# Mutating an antibody Fv against a sigma factor-like protein

The target is a sigma factor-like helix-turn-helix DNA-binding protein from Metamycoplasmataceae, possibly a single domain of it. The site is mostly helical, with greasy side chains beside an acidic stretch that includes a short loop.

Target sequence: MKNKNTSLELREEYIKVFQKYSHVLTQNQYQIFHLYYIEDLSLSEIANILATTRANVHDTLTKARNNLKPFLFIE

Starting Fv: VH: QVQLVESGGGVVQPGGSLRLSCAASGFTFNWYGMHWVRQVPGKGLEWVAIIFSVGSIIYYADSVQGRFTISRDNSKKTLFLRMNSLRAEDTAVYYCAKRGIGRSHIDYWGQGTLVTVSS VL: DIQMTQSPSTLSASVGDRVTITCRASQGNISSLAWYQQKPGKAPKLLIYKASNLQSGVPSRFSGSGSGTEFTLTITSLQPEDFATYYCQQHSYIATFGQGTKVEIK

Structure prediction before any mutation:
């Protein structure tokens, strides 16, 4: 329960900081983050849409999260 | 309040063209993917097209591929469907539909606009 | 291509009845399924998303369940305003609808 609530809080916080700080992302990072968090698509669905691999989507998403991480929980 | 208002429907001959518009209000338009979904009167729902809010990511149903063009103007908060080479089977009510934030389901629908293709 | 098949196509029921509608996917591992209600002359309205989550403002007599290839919508005590057509939908970037189930007054 605590981990699920913490995970849901973190997802919502990433959506919040993306709204304000998405300018720190590359175009590719922005696109993949948006498809995953805003559009609620799976890594496999995003890979299909962008004609790339699930691993590449995962790696790009990780980089996007790392770039947004400094802004988590500011407000 | 989220509102989606379709317009541009009407009667057109086979082979003709129409352009549908959907005016959006009450939400941050440029954040959400948008669908067109149609319904032949008395029949079920048929998905037509999607345009995501990011980039030029667009998909069409096979039945309309190459004839219909979905587009959006984020500054005017408007979704469009340009329909060319219309056929009798394109006769339907056309709905504008909004995807939810962080949820991929359709959460709001417009009232629909009727397109009739007849000789 | 995933096809969604609803059963029954038409259902006659009385006020107060418990009603169950089934939606079956042609392929497994459906990640998201939604249920919509549509009344004559009106646009569809979202009831349930991700198989079992009730949309805000929807009465608690509506519930959804299921996973994999088989999903159900249940109305525990049918009300006069519930006579309508119900559609299931699998979604991701493509939206695939079932053919609909019309719930009629007996």
């Amino acid at each position: 329960m605590k981990n699920k609530n913490t995970s849901l809080e973190l997802r919502e916080e990433y959506i919040k900081v993306f709204q304000k700080y998405s300018h720190v992302l590359t175009q590719n990072q922005y696109q993949i983050f948006h498809l995953y968090y805003i559009e609620d698509l799976s890594l496999s669905e995003i890979a299909n849409i962008l004609a790339t691999t699930r691993a590449n989507v995962h790696d790009t998403l990780t980089k996007a999260r790392n770039n947004l991480k400094p802004f988590l929980f500011i407000e | 309040q989220v509102q989606l208002v379709e317009s541009g429907g009407g009667v057109v001959q086979p082979g003709g063209s129409l352009r549908l518009s959907c005016a959006a209000s009450g939400f941050t338009f440029n954040w959400y993917g948008m669908h067109w979904v149609r319904q032949v009167p008395g029949k079920g729902l048929e998905w037509v097209a999607i345009i995501f809010s990011v980039g030029s990511i667009i998909y069409y149903a096979d039945s309309v591929q190459g004839r219909f063009t979905i587009s959006r103007d984020n500054s005017k908060k408007t979704l469009f469907l340009r329909m060319n080479s219309l056929r009798a089977e394109d006769t339907a009510v056309y709905y504008c539909a909004k995807r939810g934030i962080g949820r991929s389901h359709i959460d709001y629908w417009g009232q629909g606009t009727l397109v009739t293709v007849s000789s | 291509d995933i096809q969604m098949t609803q059963s029954p196509s038409t259902l006659s029921a009385s006020v107060g009845d418990r009603v169950t509608i089934t939606c079956r996917a042609s392929q497994g591992n459906i990640s998201s399924l939604a249920w919509y209600q549509q009344k004559p002359g009106k646009a569809p309205k979202l009831l349930i998303y991700k198989a079992s989550n009730l949309q805000s403002g929807v009465p608690s007599r509506f519930s959804g369940s299921g996973s994999g290839t088989e999903f159900t919508l249940t109305i525990t005590s049918l009300q006069p305003e519930d006579f309508a057509t119900y559609y299931c939908q699998q979604h991701s970037y493509i939206a695939t609808f079932g053919q609909g189930t019309k719930v009629e007054i007996k």

Every structure and binding outcome here is computed, not measured. Binder residues are marked HC (heavy chain) or LC (light chain) and numbered sequentially along each chain; unmarked residues are the target's. Each variant is built on and compared with the incumbent, the best design so far.

## Variant 1

With HC arginine 99 to glycine and HC isoleucine 101 to aspartate, predicted interaction with the target is strongly disfavoured. In the incumbent, HC Arg99 salt-bridges Glu39 and hydrogen-bonds its backbone, while HC Ile101 rests against Ile38. The variant has no reliable pose. Removing a positive charge and adding a negative one probably suits this acidic patch poorly.

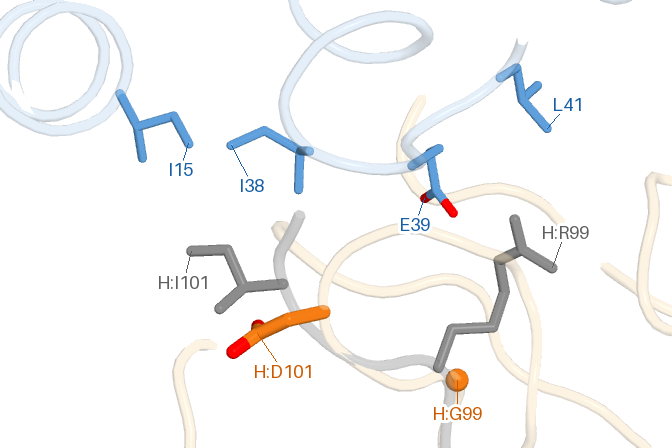
HC arginine 99 to glycine and isoleucine 101 to aspartate near Ile38 and Glu39, with old side chains gray, new ones orange and target residues blue. In every panel, a dashed line is a polar contact in that particular model; some don't hold up in repeat predictions, and the text doesn't count them.

## Variant 2

For HC glycine 102 to tyrosine with LC serine 92 to valine, predicted affinity falls. HC Gly102 makes a backbone-to-backbone hydrogen bond with Ile38, and LC Ser92 hydrogen-bonds Glu45. Valine lacks the hydroxyl for that bond, but the variant's placement is too uncertain to read new contacts.

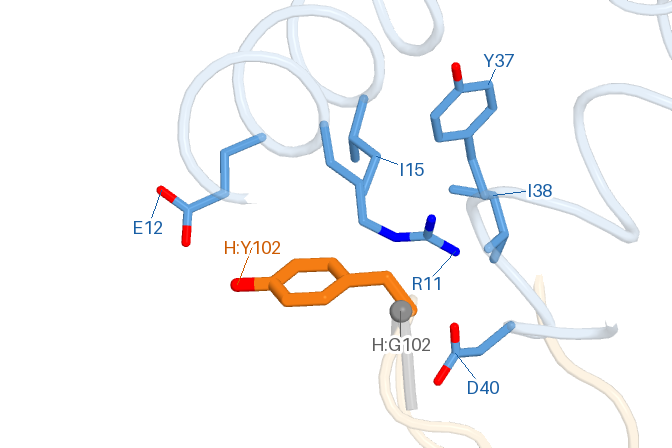
HC glycine 102 to tyrosine, with Arg11, Ile15, Tyr37 and Ile38.

## Variant 3

Next come HC tyrosine 59 to valine and HC arginine 103 to isoleucine; binding rises, per model. HC Val59 gives up tyrosine's packing and backbone hydrogen bond at Ile49. HC Arg103 only grazes Ile38, Glu39 and Asp40, and isoleucine grazes just Asp40. These contacts do not explain the gain. Both mutations carry forward.

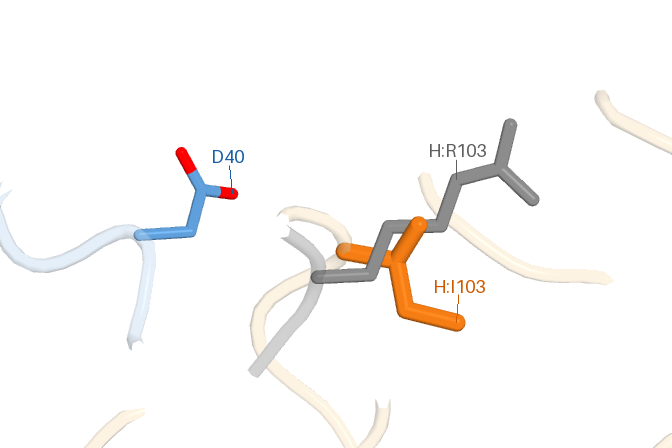
HC arginine 103 to isoleucine beside Asp40.

## Variant 4

Should HC serine 53 to aspartate and LC tyrosine 93 to arginine be made, recognition is expected to deteriorate sharply. HC Ser53 sits at the edge of His34 and Glu39, and LC Tyr93 lies against Glu45 and Ile49. No dependable pose emerges. Aspartate may repel Glu39, and arginine may cover Ile49 less well than a ring.

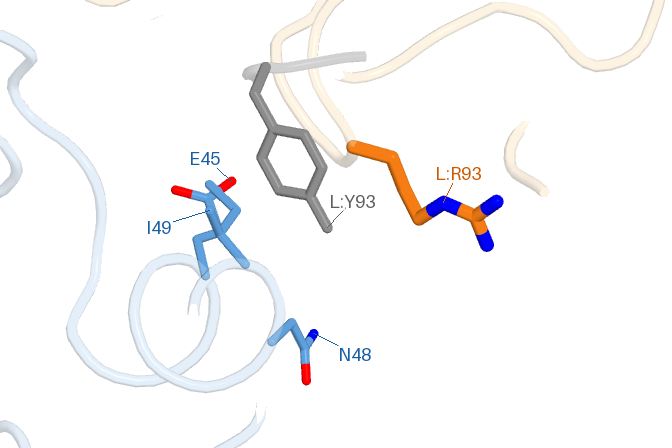
LC tyrosine 93 to arginine, laid onto the earlier pose, with Glu45, Asn48 and Ile49.

## Variant 5

I'd call HC glycine 102 to serine with LC lysine 50 to isoleucine a predicted loser for binding. HC Ser102 keeps the backbone bond to Ile38 and adds a hydrogen bond to Arg11. LC Ile50, however, forfeits lysine's salt bridge with Asp40 and finds no lasting contact, which may outweigh the new bond.

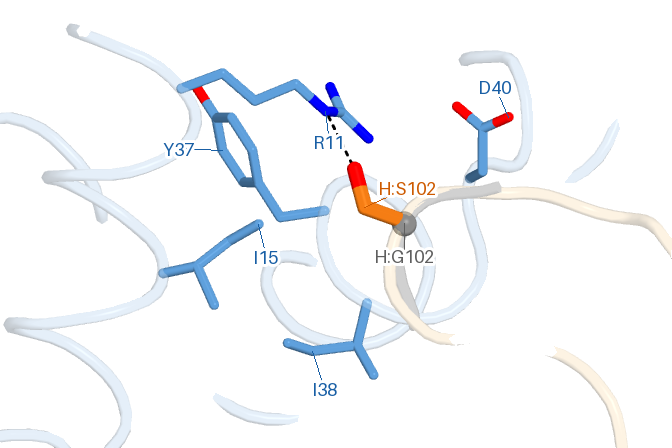
HC glycine 102 to serine, with Arg11, Ile38 and Asp40.

## Variant 6

The computed outcome of HC tryptophan 31 to isoleucine and HC tyrosine 32 to asparagine is a gain in binding. HC Trp31 spreads over Phe18, Gln19, His34 and Ile38; isoleucine retains only the Gln19 packing and the backbone hydrogen bond to His34. HC position 32 brushes Glu39 either way. The large ring appears dispensable, though the contacts leave the gain unexplained. This becomes the incumbent.

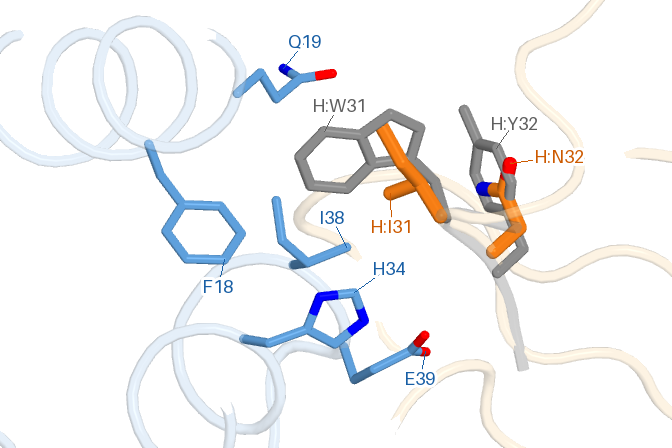
HC tryptophan 31 to isoleucine and tyrosine 32 to asparagine, with Phe18, Gln19, His34 and Glu39.

## Variant 7

Under HC glycine 102 to isoleucine and LC lysine 50 to tyrosine, modelled interaction is disfavoured. HC Ile102 keeps the Ile38 bond and reaches Ile15. LC Tyr50 meets Lys4 and avoids lysine's like-charge approach to Arg11, but trades the Asp40 salt bridge for a hydrogen bond. Elsewhere, HC Ser104 and LC His91 gain contacts while HC Ile31 releases Gln19 and His34. The additions apparently cannot repay the losses.

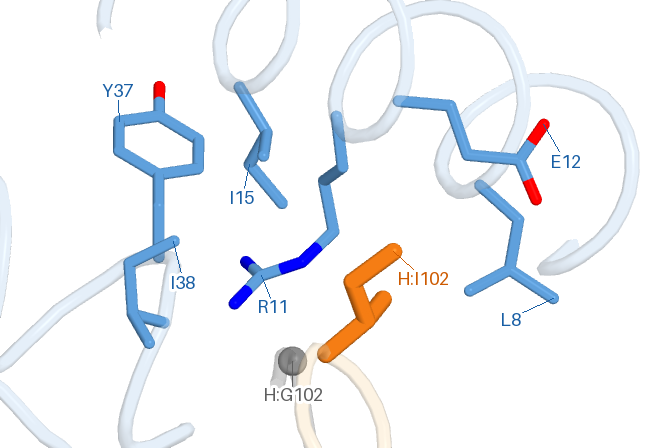
HC glycine 102 to isoleucine, with Arg11, Ile15 and Ile38.

## Variant 8

For HC valine 59 to tyrosine with HC serine 104 to arginine, predicted affinity rises. The restored HC Tyr59 leans on Ile49 again. HC Arg104 keeps serine's hydrogen bond to the Asp40 backbone, lies along that residue and salt-bridges both Asp40 and Glu45, although LC Ser92 loses its Glu45 bond. A long cation plausibly suits these neighbouring acids, but tyrosine may share the credit. Both mutations are kept.

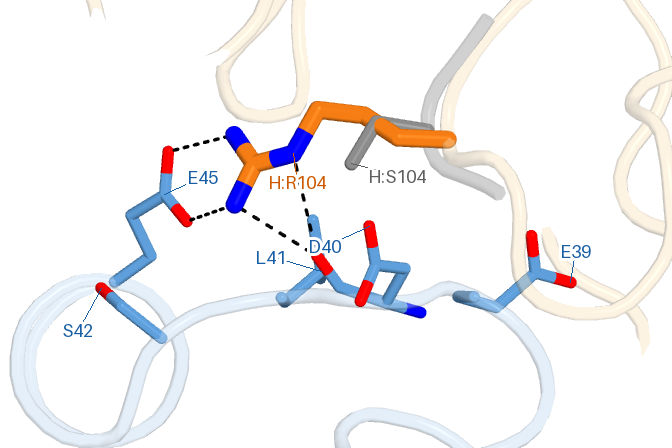
HC serine 104 to arginine, with Asp40, Leu41 and Glu45.

## Variant 9

Next come HC glycine 33 to lysine and HC phenylalanine 52 to tyrosine; binding drops steeply, per model. HC Gly33 hydrogen-bonds Glu39 through its backbone, and HC Phe52 nestles among Leu35, Glu39 and Leu41. The variant cannot be placed with confidence. Added bulk may crowd this close-fitting spot.

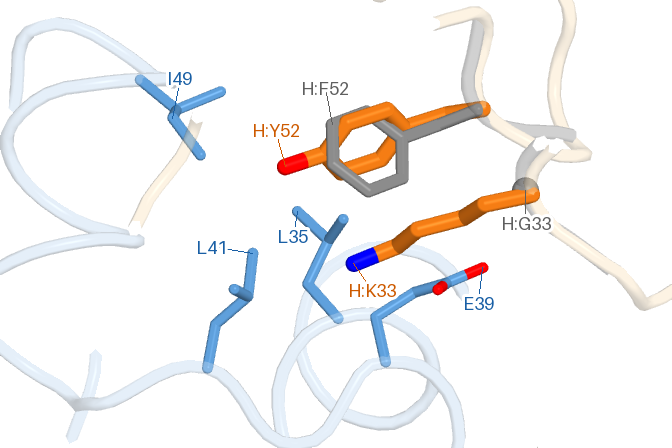
HC glycine 33 to lysine and phenylalanine 52 to tyrosine, laid onto the earlier pose, with Leu35, Glu39 and Leu41.

## Variant 10

Should HC isoleucine 31 to proline and HC isoleucine 57 to valine be made, predicted recognition deteriorates. HC Pro31 preserves the backbone bond to His34 but leaves Gln19 and Ile38. HC Val57 holds Ile49 but no longer reaches Leu35. LC Ser92 regains its Glu45 bond, yet the thinner packing seems to matter more.

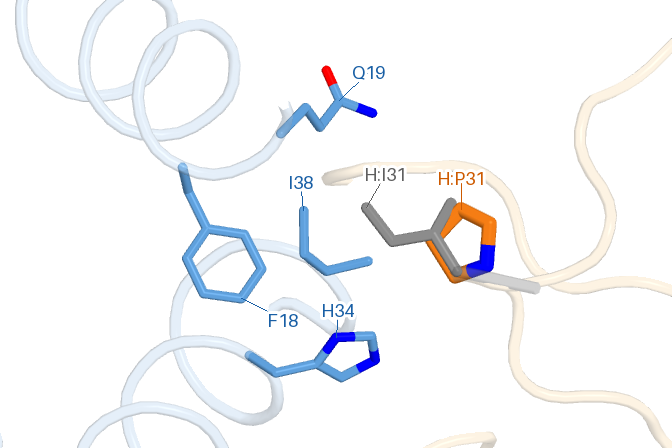
HC isoleucine 31 to proline, with Gln19, His34 and Ile38.

## Variant 11

I'd call HC arginine 99 to leucine with HC glycine 102 to phenylalanine a predicted loser by a wide margin. The pose is unresolved. Leucine cannot reproduce arginine's salt bridge or hydrogen bond to Glu39, and a ring may fit poorly where glycine bonds to the Ile38 backbone.

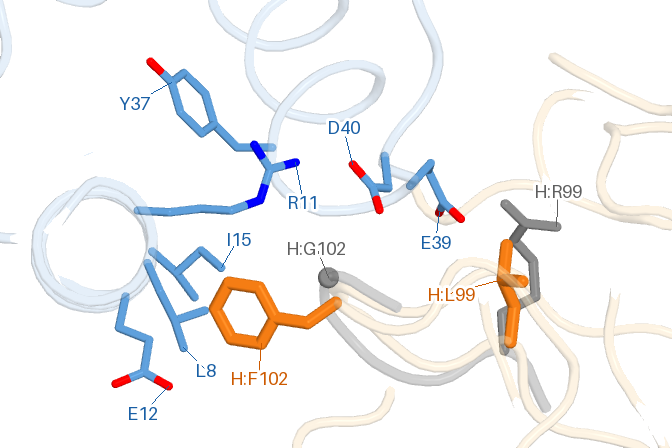
HC arginine 99 to leucine and glycine 102 to phenylalanine, with Arg11, Tyr37 and Glu39.

## Variant 12

The computed outcome of HC isoleucine 31 to glutamate and HC arginine 104 to lysine is a loss of binding. HC Glu31 still engages His34 and adds a hydrogen bond to Gln19, but leaves Ile38. HC Lys104 touches Asp40 and Leu41 and keeps the Glu45 salt bridge, yet loses both polar links to Asp40. Charge alone may not replace arginine's branched hydrogen-bonding tip.

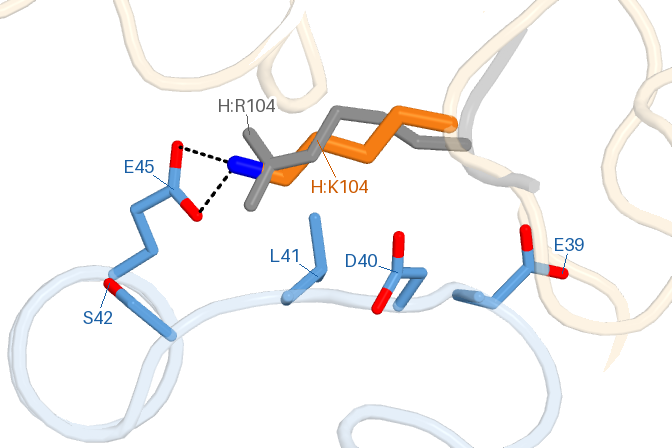
HC arginine 104 to lysine, with Asp40, Leu41 and Glu45.

## Variant 13

Under HC tyrosine 59 to arginine and HC arginine 99 to asparagine, predicted interaction is heavily disfavoured. HC Arg59 only skims Ile49, and the short, neutral HC Asn99 makes neither of arginine's bonds to Glu39. Since variant 3 tolerates losing the tyrosine, HC Arg99 is the likelier cost.

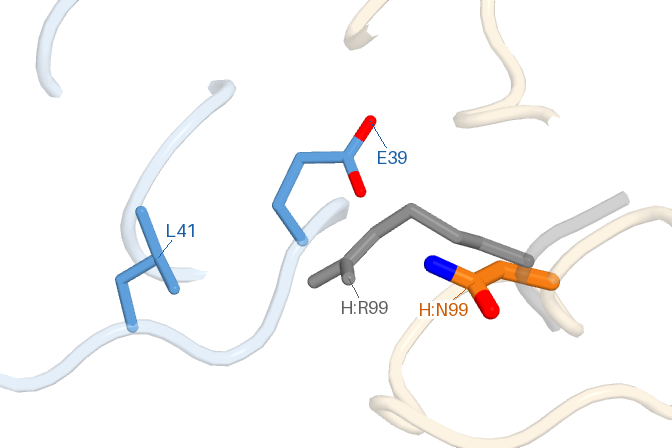
HC arginine 99 to asparagine, with Glu39 and Leu41.

## Variant 14

For LC histidine 91 to glycine with LC alanine 95 to threonine, predicted affinity rises. Neither position holds a persistent target contact before or after, but HC Ile101 now reaches Ile15. The effect may be indirect, through how the loops settle together. This is the new incumbent.

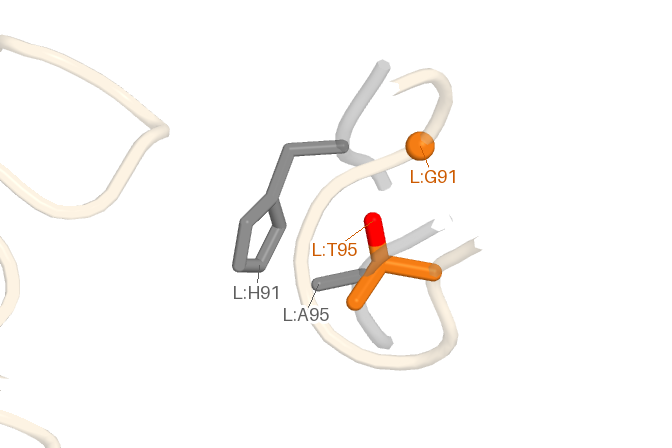
LC histidine 91 to glycine and alanine 95 to threonine, with no target residue close enough to draw.

## Variant 15

Next come HC valine 54 to asparagine and LC tyrosine 93 to leucine; binding drops, per model. HC Val54 fits against Tyr30, Gln31, His34 and Leu35, whereas asparagine merely brushes Gln31. LC Leu93 keeps Ile49 but loses Glu45, and HC Tyr59 slips off Ile49. Reduced packing on both helices is the probable cause.

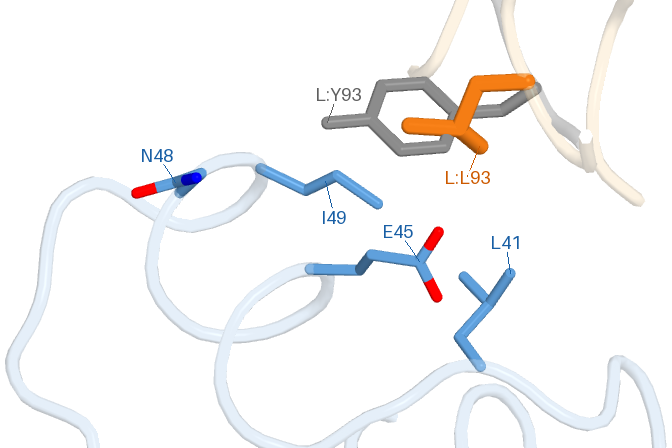
LC tyrosine 93 to leucine, with Leu41, Glu45 and Ile49.

## Variant 16

Should HC glycine 33 to lysine and HC isoleucine 101 to glutamine be made, recognition is expected to deteriorate greatly. HC Lys33 lies against Glu39 and bonds to its backbone. HC Gln101 swaps packing on Ile15 and Ile38 for hydrogen bonds to Arg11 and the Ile38 backbone. The pose shifts: HC Phe52 and HC Ser53 gain contacts, but HC Ile31 loses His34 and HC Val54 loses Tyr30 and Gln31. The new polar bonds seem a poor exchange for the original fit.

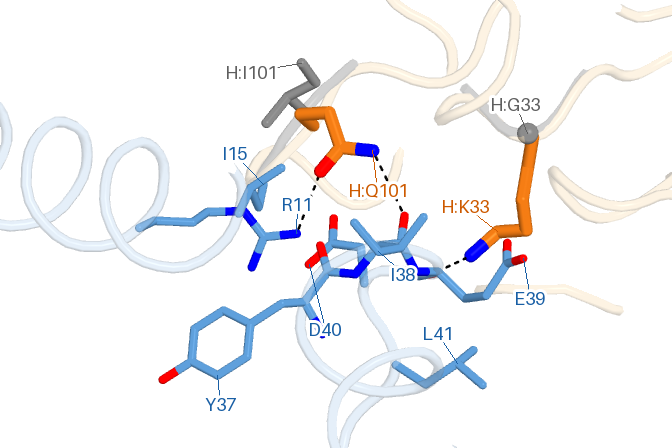
HC glycine 33 to lysine and isoleucine 101 to glutamine, with the old binder laid onto the new pose near Arg11, Ile38 and Glu39.

## Variant 17

I'd call HC arginine 104 to tyrosine with LC serine 92 to histidine a heavy predicted loser. HC Tyr104 still rests on Asp40 but lacks the hydrogen bond to its backbone and the Glu45 salt bridge. LC His92 improves on serine's glancing contact, meeting Leu41 and hydrogen-bonding Glu45, while HC Ile101 loses Ile15. The missing cation probably dominates.

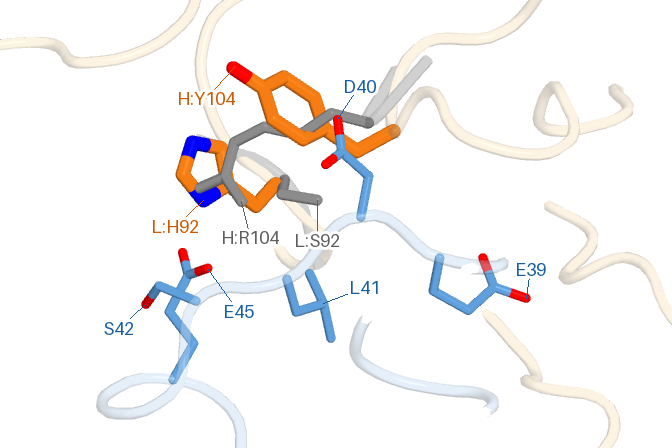
HC arginine 104 to tyrosine and LC serine 92 to histidine, with Asp40, Leu41 and Glu45.

## Variant 18

The computed outcome of HC glycine 102 to proline and LC tyrosine 93 to valine is a loss of binding. HC Pro102 touches Asp40 but loses the Ile38 bond, consistent with proline having no backbone NH. LC Val93 meets Leu41 instead of Glu45 and Ile49. Either change could be responsible.

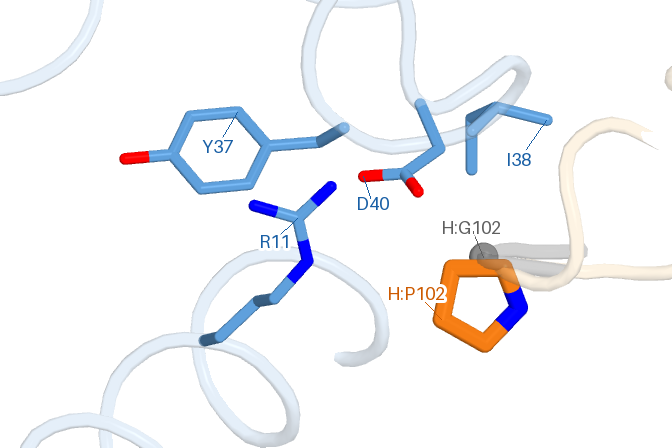
HC glycine 102 to proline, with Tyr37, Ile38 and Asp40.

## The final design

Variant 14 is the overall best, with a confidently modelled interface and far better predicted binding than the start. Its new residues are HC Ile31, HC Asn32, HC Ile103, HC Arg104, LC Gly91 and LC Thr95.

Final Fv: VH: QVQLVESGGGVVQPGGSLRLSCAASGFTFNINGMHWVRQVPGKGLEWVAIIFSVGSIIYYADSVQGRFTISRDNSKKTLFLRMNSLRAEDTAVYYCAKRGIGIRHIDYWGQGTLVTVSS VL: DIQMTQSPSTLSASVGDRVTITCRASQGNISSLAWYQQKPGKAPKLLIYKASNLQSGVPSRFSGSGSGTEFTLTITSLQPEDFATYYCQQGSYITTFGQGTKVEIK

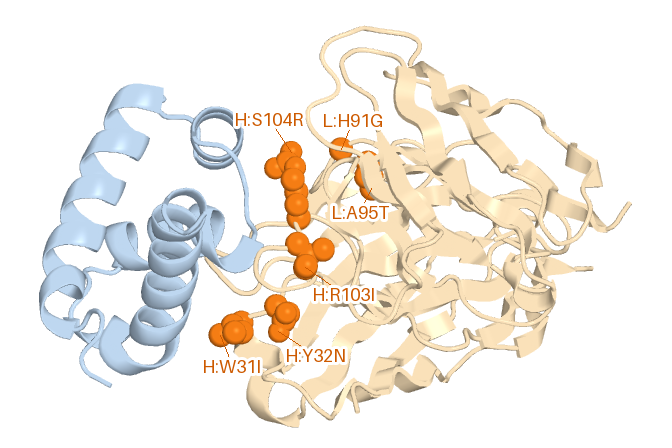
The final complex, with the target pale blue, the binder pale orange and side chains that differ from the start as orange spheres.

## What the target wants

Mutations come in pairs throughout, so each position's preference is an inference.

The predictions favour cations facing the acidic stretch: HC Arg99 at Glu39, HC Arg104 at Asp40 and Glu45, and LC Lys50 at Asp40. Every variant replacing HC Arg99 scores far worse, and even lysine appears an incomplete substitute for HC Arg104.

Around these charges, they favour hydrophobic packing: HC Phe52, HC Val54 and HC Ile57 around Leu35, HC Ile101 on Ile15 and Ile38, HC Ile31 on Gln19, and LC Tyr93 on Glu45 and Ile49. HC Tyr59 also covers Ile49 but looks less essential. Glycine is favoured at HC 33 and HC 102, where the backbone bonds to Glu39 and Ile38.

The predictions argue against neutralising those cations, placing acids near Glu39, enlarging the two glycines, and shortening the remaining packing residues or making them polar. An extra hydrogen bond does not appear to compensate for a lost salt bridge or a disturbed hydrophobic fit.